# Fitting a small helical binder to a Fusarium protein

## The target and the site

The target is a protein from the Fusarium sambucinum species complex, a group of fungi. Its database entry bears only the name "Chromosome 3, complete genome", and the sequence used may be one domain of a larger protein.

Target sequence: MPTTSGTVSSFDGGNKITATFVVDGVQCTFNGSFDPPVGDFNSYDAKLDYSDIKQLTTQREFRGKVSSQNLIIDTNNGAKITSHSDKPISPVSQFSGRGSWEHS

The binder is a minibinder of 80 residues, built mostly from helices.

Starting binder sequence: DRVVQTPESQELMSKIFKLIHEGKVDTPEFRELILDVVRDQGGRVSSRALLRYFRLMFGPKMEEKLRPVVEEAFREYGAQ

The predicted pose of the binder on its target:
């Protein structure tokens, strides 16, 4: 299962996510919203696990959890984003959300 | 001519991303990490392809900031 390095940030009071990866020479960016919000953070130690670049397209629902400094996001079609932050993100909690992949 | 992510290069990239975030791109540690990426790619990737990778990750301003250290790493690799 292919894995690649990237970045993950939350912003707008922990309501929004942006994650950036390069897959097969293409920038793949995921933008979405957390429900409930998580803490604001920037992670430069993130990984994307995927089977096929086609998973990284269109609008996807996601679920996940945050455990202090670690965040896991599973999209409803099997892609997984994990990240580690130098600072605690939030107390242990679970979340869901929706987002969209864009290529450039 | 694309950067290929292996388990080894992913670890190197995470360290590089952290130093970029910390603004520590003018350090010997950063230069050595860039050279390690060049070595890991085994000459299969040009300096243009690696700089494009950084442009895709961090934008054109960071690409230009990294150009000297990336180009020096390729010169050093080619001299070995």
């Amino acid at each position: 299962m292919p894995t690649t390095s990237g970045t993950v940030s939350s912003f707008d009071g922990g309501n929004k996510i942006t994650a950036t990866f390069v897959v097969d020479g293409v920038q793949c960016t995921f933008n979405g919203s957390f429900d409930p919000p998580v803490g604001d953070f920037n992670s430069y130690d993130a990984k994307l696990d995927y089977s096929d670049i086609k998973q990284l397209t269109t609008q996807r629902e996601f679920r996940g959890k945050v455990s202090s400094q670690n965040l896991i996001i599973d999209t409803n079609n099997g892609a997984k984003i994990t990240s580690h932050s130098d600072k605690p993100i939030s107390p242990v909690s679970q979340f869901s959300g929706r987002g969209s992949w864009e290529h450039s | 001519d694309r950067v290929v992510q292996t388990p080894e290069s992913q670890e190197l990239m995470s360290k590089i991303f952290k130093l970029i975030h910390e603004g520590k791109v003018d350090t010997p540690e950063f230069r050595e990490l860039i050279l390690d990426v060049v070595r890991d790619q085994g000459g299969r990737v040009s300096s243009r392809a690696l700089l494009r990778y950084f442009r895709l990750m961090f934008g054109p301003k960071m690409e230009e900031k990294l150009r000297p250290v990336v180009e020096e790493a390729f010169r050093e690799y080619g001299a070995q």

Every structure and every outcome below was computed from modelled complexes of the two proteins; nothing was measured.

The site on the target is a surface of strands with loops at its edges. Target residues G6, T7, T20, F21 and V22 offer a mostly small or nonpolar floor. Around it lie polar features: the acidic loop residue D24 beside G25, the aromatic Y44 beside the acidic D45, and the basic K47.

Two binder helices covered this surface in the starting design. From helix 1, F17 lay against the target's S5, G6 and Y44, while H21 touched Y44 and hydrogen-bonded to it. From helix 3, M57 covered G6, T20, F21 and V22, and L56 sat against V22 and Q27. At the edge, the side chains of binder R2 and R52 hydrogen-bonded to the backbone of D24 and G25.

Each step below made its edits to the template, meaning the best design so far.

## Step 1: R to Q at position 39, E to R at position 64, G to E at position 78

This step edited helix 2 at position 39 and helix 4 at positions 64 and 78. Predicted affinity was about the same, and the template stayed as it was. None of the three binder residues had a steady contact with the target before or after. The model did show a new salt bridge between the binder's K18 and the target's D86, with no clear benefit. The likely reason for the flat result is that the edited side chains lay away from the interface.

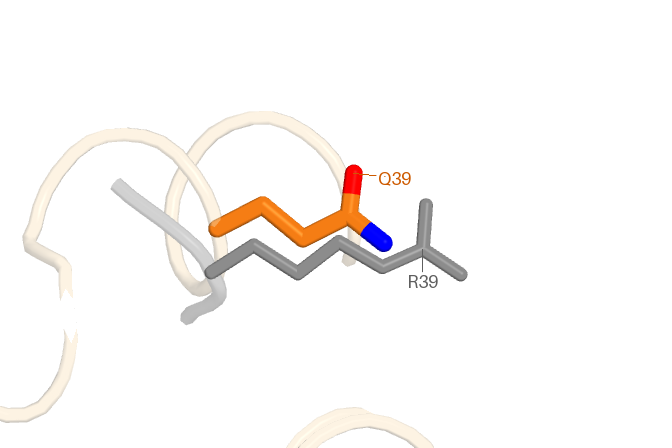
R to Q at position 39, with the old side chain in gray and the new one in orange; no target residue, which would be blue, is close enough to be drawn. The close-ups each come from a single predicted structure, whose polar contacts are dashed; the text goes by what most predictions agree on, which may be fewer bonds.

## Step 2: M to N at position 13, M to W at position 57

One edit fell in helix 1 and the other in helix 3. Predicted affinity was far lower, so the template was kept. M13 had made only slight contact with the target's S5, but M57 had covered G6, T20, F21 and V22. With N13 and W57 the model gave no dependable placement, so no new contacts can be read. W is much bulkier than M, and may have fitted poorly over that floor.

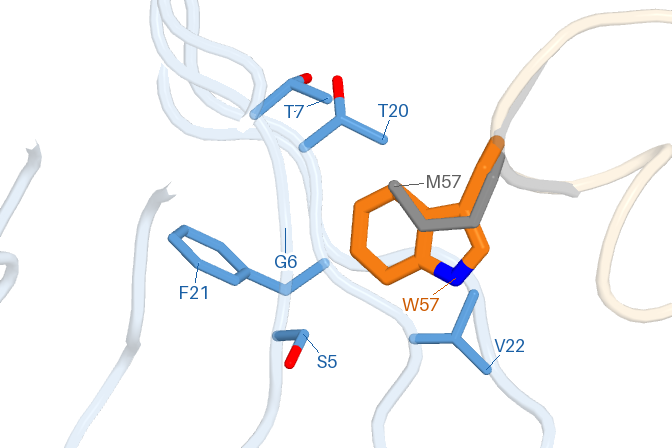
M to W at position 57, laid onto the earlier design's pose, near target residues G6, T20, F21 and V22.

## Step 3: F to N at position 17, H to L at position 21

Both edits were in helix 1. The predicted affinity came out far lower, and the template did not change. F17 had rested against the target's S5, G6 and Y44, and H21 had both touched Y44 and hydrogen-bonded to it. The edited complex had no reliable pose. N is small and polar, probably a weak substitute for an aromatic ring beside Y44, though the two edits cannot be separated.

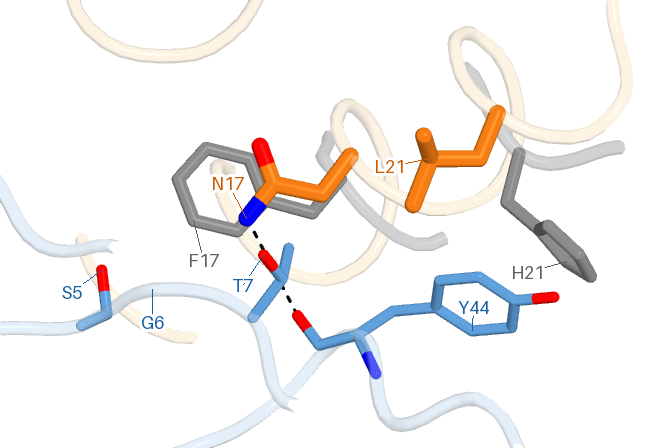
F to N at position 17 and H to L at position 21, near target residues S5, G6, T7 and Y44.

## Step 4: Q to E at position 10, R to Q at position 52

Here helix 1 and helix 3 each took one edit. Predicted affinity was again far lower, leaving the template in place. The side chain of Q10 had hydrogen-bonded to the backbone of the target's T3, and its own backbone had bonded to S5. The side chain of R52 had bonded to the backbone of G25. After the edits, the position of the binder was too uncertain to interpret. Q is shorter than R and uncharged, so it may not have replaced R52's hold on G25.

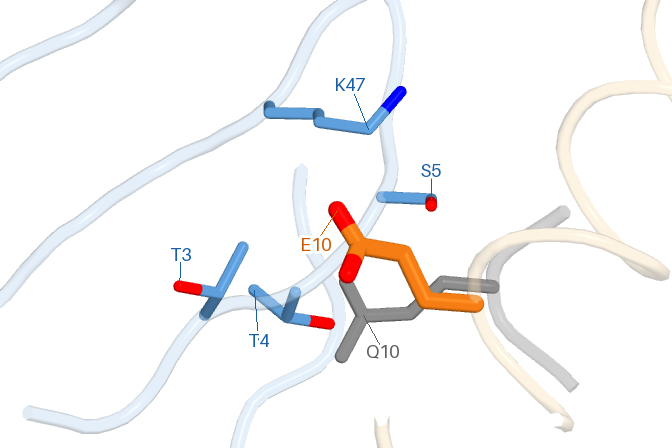
Q to E at position 10, near target residues T3, T4, S5 and K47.

## Step 5: S to T at position 14, H to F at position 21

Both edits lay in helix 1, facing the target's Y44 region. Predicted affinity was higher, and this design became the template. S14 had hydrogen-bonded to the target's K47; T14 kept that bond and also touched Y44 and D45. F21 gave up H21's hydrogen bond to Y44 but now lay against T7, S43 and Y44. Elsewhere, binder Q5 gained a hydrogen bond to T4, and K18 came to rest on Y44. The added nonpolar surface around Y44 probably helped, but the edits arrived together and neither can claim the gain.

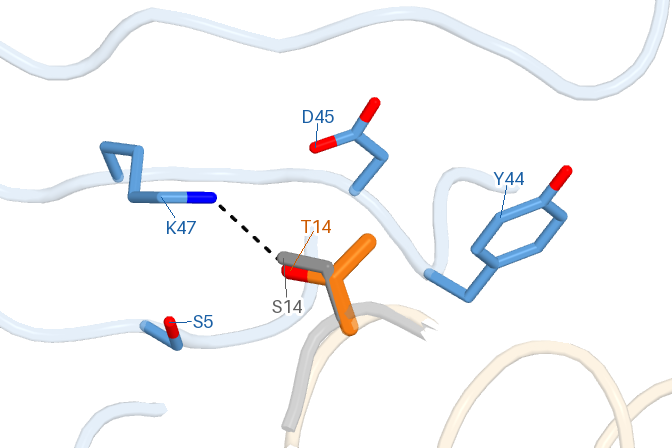
S to T at position 14, near target residues S5, Y44, D45 and K47.

## Step 6: Q to E at position 5, T to R at position 14, F to Y at position 17

The first edit was in the loop before helix 1, the others in helix 1 itself. Predicted affinity fell to far lower than the template's, so none was carried forward. E5 still touched the target's T4 and hydrogen-bonded to it, and added bonds to S5. Y17 kept F17's contacts and reached T7. R14, however, touched only D45, losing Y44 and the bond to K47. Binder Q10 also lost its backbone hydrogen bond to S5. Placing positively charged R near K47, which is also positive, may have been unfavorable.

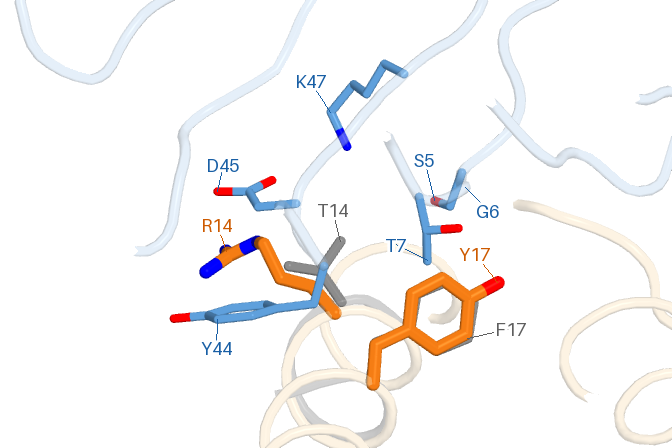
F to Y at position 17 and T to R at position 14, near target residues S5, G6, Y44, D45 and K47.

## Step 7: M to F at position 13, R to K at position 52

Helix 1 and helix 3 were edited once each. The design was predicted to bind with far lower affinity, and the template held. K52 made only slight contact with the target's G25, without the hydrogen bond that R52 had formed to its backbone. F13 found no steady contact. Binder Q5 moved its hydrogen bonding from T4 to S5, and Q10 lost its backbone bond to S5. K shares R's positive charge but not the shape of its head group, which suggests that charge alone was not enough here.

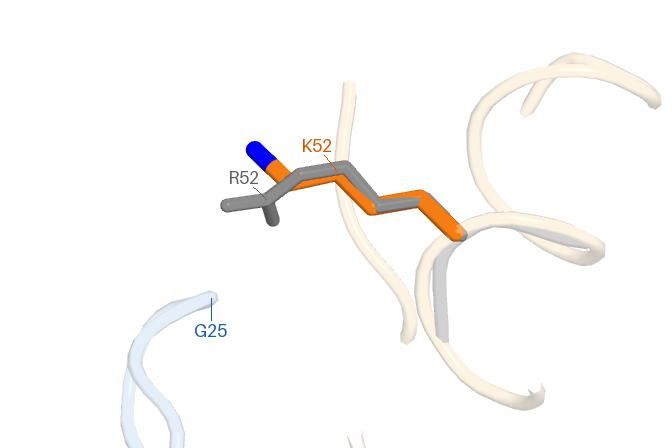
R to K at position 52, near target residue G25.

## Step 8: T to M at position 14, M to I at position 57

These edits again paired helix 1 with helix 3. Predicted affinity was far lower; the template remained. T14 had touched the target's Y44 and D45 and hydrogen-bonded to K47, while M57 had covered G6, T20, F21 and V22. The model could no longer place the binder with confidence. I is nonpolar like M but branched and less flexible, so shape may matter at position 57 as well as greasiness.

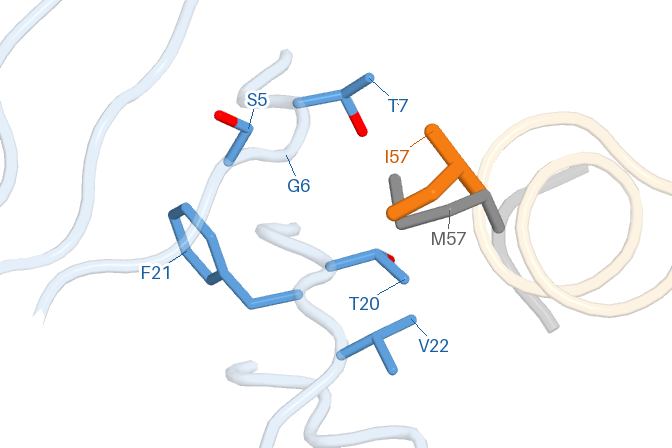
M to I at position 57, near target residues G6, T20, F21 and V22.

## Step 9: R to M at position 2, K to P at position 18, L to V at position 56

The edits touched the leading loop, helix 1 and helix 3. This gave a far lower predicted affinity, and the template was retained. R2 had contacted the target's D24 and bonded to its backbone, K18 had rested on Y44, and L56 had sat against V22 and Q27 with a backbone hydrogen bond to Q27. No trustworthy arrangement emerged afterward. P tends to disrupt helices, so position 18 is a plausible source of trouble, though not a proven one.

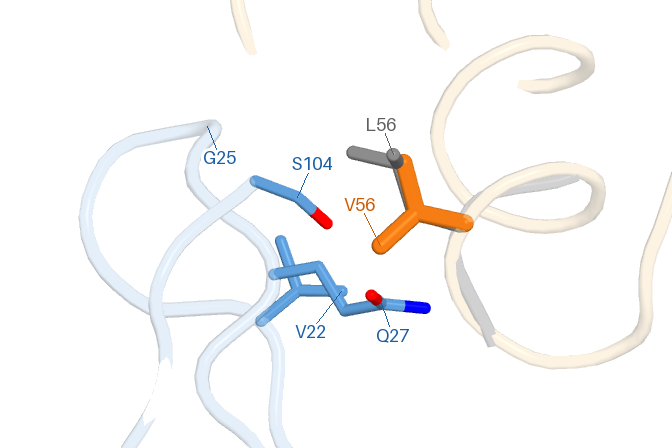
L to V at position 56, laid onto the earlier design's pose, near target residues V22, G25, Q27 and S104.

## Step 10: R to H at position 2, S to A at position 9, E to R at position 64

Position 2 is in the leading loop, 9 in helix 1 and 64 in helix 4. Predicted affinity was far lower, and the template was unchanged. H2 lost R2's hydrogen bond to the backbone of the target's D24, yet still touched D24 and now G25 too. Positions 9 and 64 had no steady contact before or after. Binder T14 lost Y44 and F21 lost S43, while Q10 gained a hydrogen bond to T3. These modest shifts do not fully explain so large a drop.

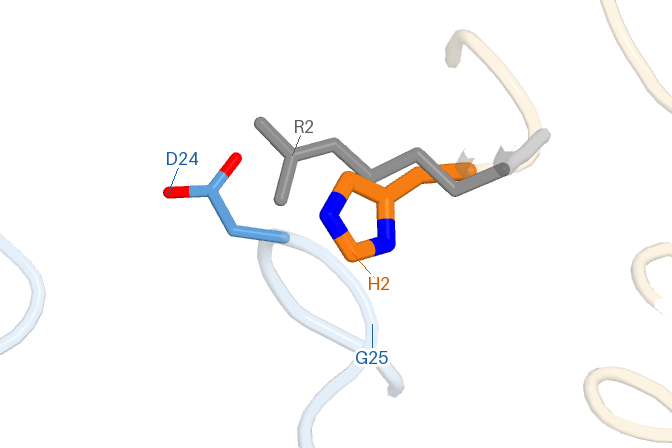
R to H at position 2, near target residues D24 and G25.

## Step 11: F to Y at position 17, L to P at position 56, M to F at position 57

One edit was in helix 1 and two were neighbors in helix 3. The outcome was a far lower predicted affinity, with no change to the template. All three binder residues had been in contact: F17 with the target's S5, G6 and Y44, L56 with V22 and Q27, and M57 with G6, T20, F21 and V22. The new complex had no pose worth reading. P within helix 3 probably disturbed the helix that presents these side chains, but the other edits may have contributed.

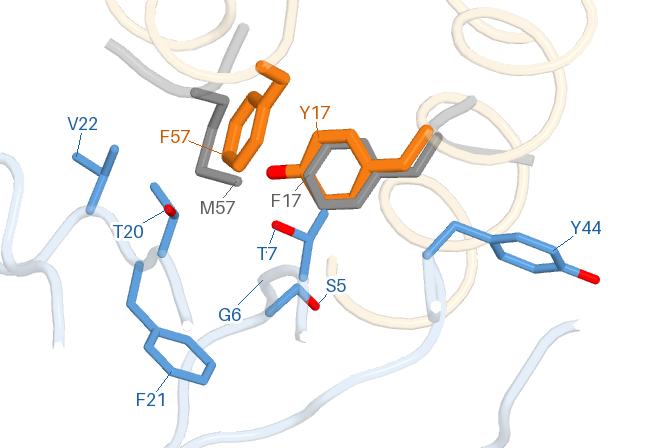
M to F at position 57 and F to Y at position 17, laid onto the earlier design's pose, near target residues G6, F21, V22 and Y44.

## Step 12: K to L at position 18, Y to W at position 53, L to A at position 56

Helix 1 took the first edit and helix 3 the other two. Predicted affinity was far lower than the template's, which was kept. K18 had rested on the target's Y44, Y53 on V22, and L56 on V22 and Q27. Once edited, the binder had no settled position in the model. A is much smaller than L and would offer V22 and Q27 less surface, a likely but unisolated cause.

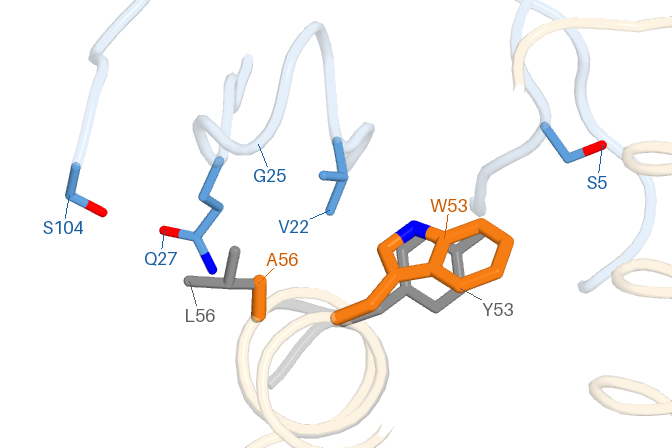
L to A at position 56 and Y to W at position 53, laid onto the earlier design's pose, near target residues V22, G25 and Q27.

## Step 13: R to Q at position 52, Y to R at position 53, F to Y at position 58

All three edits were in helix 3. Predicted affinity proved far lower, and the template stood. R52 had bonded to the backbone of the target's G25, Y53 had lain against V22, and F58 against T7. The resulting pose was not dependable. R53 put a positive charge where an aromatic ring had met nonpolar V22, which was probably unfavorable.

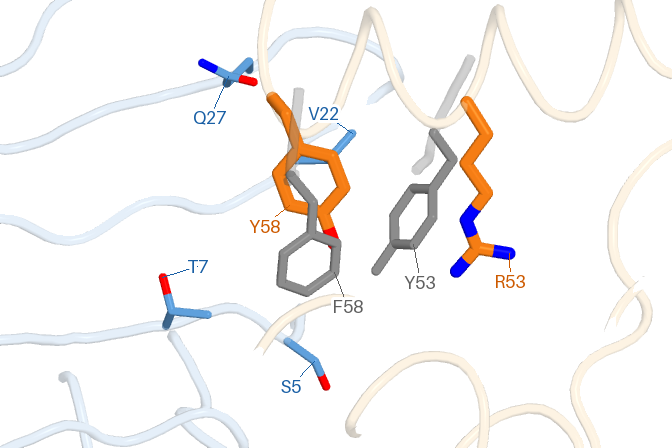
Y to R at position 53 and F to Y at position 58, near target residues S5, T7, V22 and Q27.

## Step 14: F to L at position 21, F to Y at position 58

One edit was in helix 1, one in helix 3. Far lower predicted affinity followed, and the template was not replaced. F21 had touched the target's T7, S43 and Y44, and F58 had touched T7. Their replacements could not be placed reliably. L is nonpolar but has no aromatic ring to set against Y44, which may be part of the reason.

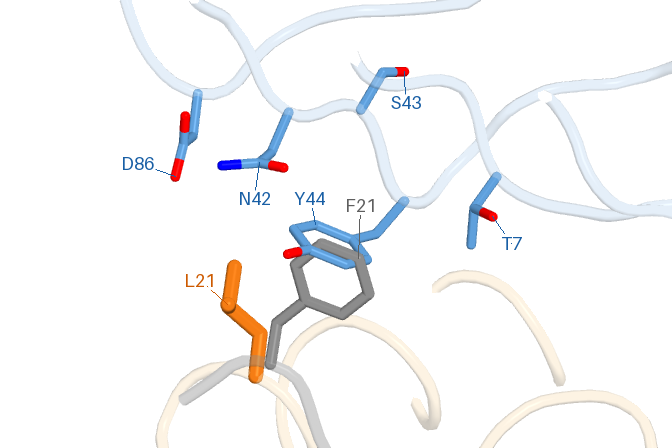
F to L at position 21, near target residues T7, N42, S43 and Y44.

## Step 15: Q to L at position 5, F to W at position 17, L to R at position 56

The edits spanned the leading loop, helix 1 and helix 3. Predicted affinity was far lower, so the template carried on. Q5 had touched the target's T4 and hydrogen-bonded to it, F17 had covered S5, G6 and Y44, and L56 had met V22 and Q27. The model offered no firm binding pose in return. The charge of R56 was probably a poor match for nonpolar V22, although W17 and L5 were changed as well.

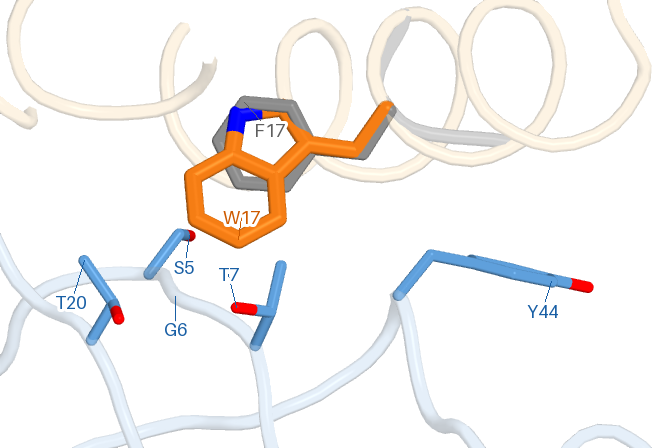
F to W at position 17, laid onto the earlier design's pose, near target residues S5, G6, T7 and Y44.

## Step 16: R to V at position 2, L to I at position 56

The leading loop and helix 3 were edited. The prediction was far lower affinity, and neither edit was kept. V2 touched the target's G25 but lost both the contact with D24 and the hydrogen bond to its backbone. I56 still lay against V22 and Q27, but its backbone hydrogen bond to Q27 was gone. Binder F58 also lost T7. Nonpolar V is a doubtful partner for acidic D24, which may account for some of the loss.

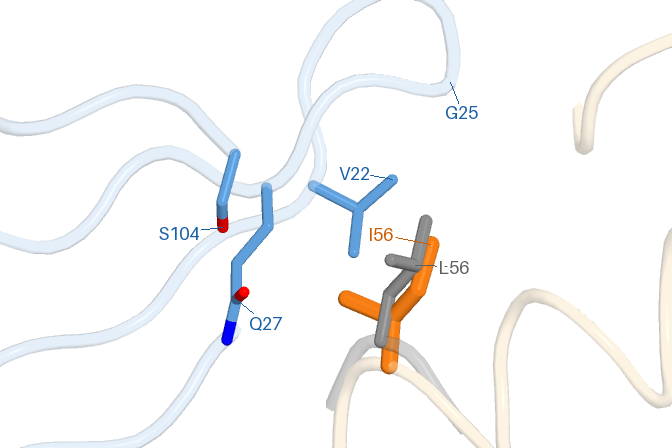
L to I at position 56, near target residues V22, G25, Q27 and S104.

## Step 17: R to H at position 2, M to L at position 13, G to A at position 78

These edits fell in the leading loop, helix 1 and helix 4. Predicted affinity was higher, and the design became the new template. H2 touched the target's D24 and G25, without R2's hydrogen bond to the D24 backbone. L13 lost M13's slight contact with S5, and A78 made none. Binder Q5 now bonded to the backbone of S5 instead of to T4, and Q10 gained contact with K47 but lost its backbone bond to S5. These mixed changes do not explain the gain, and H2 cannot be credited alone, since it was also present in step 10.

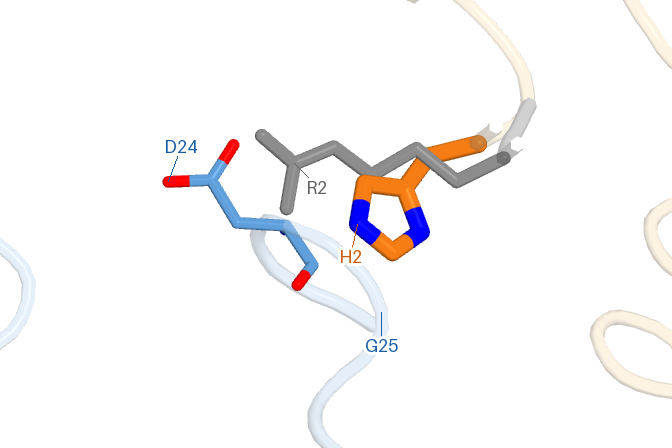
R to H at position 2, near target residues D24 and G25.

## Step 18: Q to A at position 10, F to L at position 21, L to K at position 56

Two edits were in helix 1 and one in helix 3. Predicted affinity was far lower, and the template was kept. Q10 had bonded to the backbone of the target's T3 and touched K47, F21 had covered T7, N42, S43 and Y44, and L56 had met V22 and Q27. The altered binder had no dependable pose. A10 has no polar group in its side chain to renew the bond to T3, one likely loss among several.

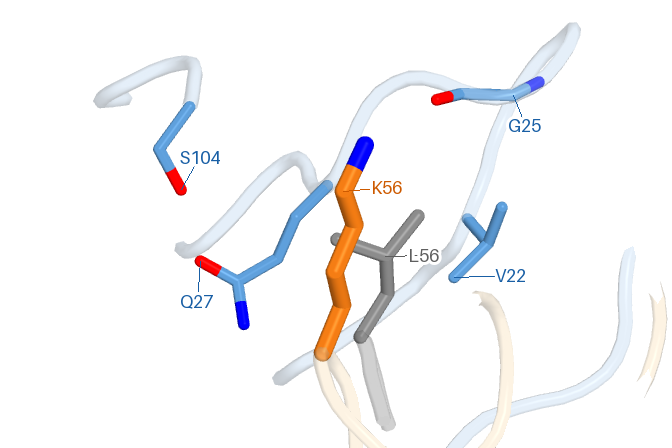
L to K at position 56, laid onto the earlier design's pose, near target residues V22, G25, Q27 and S104.

## The final design

The overall best was the design from step 17. It differs from the start by H2, L13, T14, F21 and A78, and its predicted affinity is far higher than the starting design's.

Final binder sequence: DHVVQTPESQELLTKIFKLIFEGKVDTPEFRELILDVVRDQGGRVSSRALLRYFRLMFGPKMEEKLRPVVEEAFREYAAQ

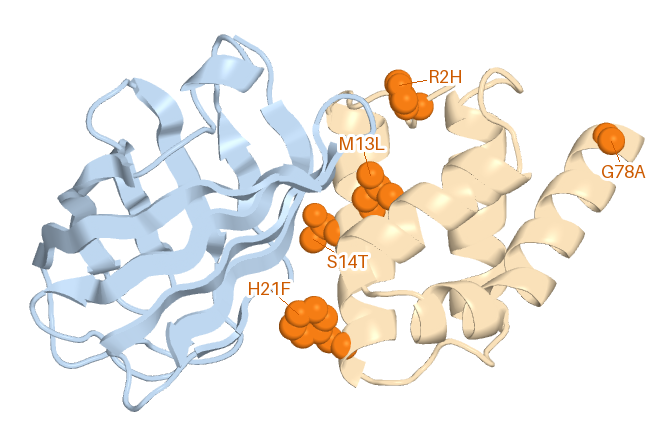
The whole final complex, with the target in pale blue, the binder in pale orange and the side chains that differ from the start as orange spheres.

## What this target wants from a binder

The predictions favor a nonpolar core set against the target's strands. On helix 3, M57 covers G6, T20, F21 and V22, and L56 sits beside it on V22 and Q27. Every replacement tried at either position came with a large predicted loss, including close relatives such as I at both. Always there were other edits alongside, so the safest reading is to keep M and L, and to be especially wary of charge, P or a much smaller side chain at position 56. Y53 on V22 and F58 on T7 also seem worth keeping.

On helix 1, aromatic side chains suit the surface around Y44. F17 was never improved upon by N, Y or W. F at position 21 was part of a predicted gain, while L there appeared only in designs that did far worse. T at position 14 shared in that same gain; R and M did not do well in its place.

The polar edge asks for side chains that can hydrogen-bond. Q10 reaches the backbone of T3, Q5 that of S5, and R52 that of G25; neither Q nor K served in place of R52 in the combinations tried. Near D24, H at position 2 was present in both a strong loss and a gain, so it is acceptable in the right setting rather than beneficial in itself, while M and V fared poorly.

Positions far from the target, such as 39, 64 and 78, tolerated change in step 1, but a lack of contact does not guarantee safety, as step 10 showed. Since edits always came in groups, the most useful next test would be to try them one at a time.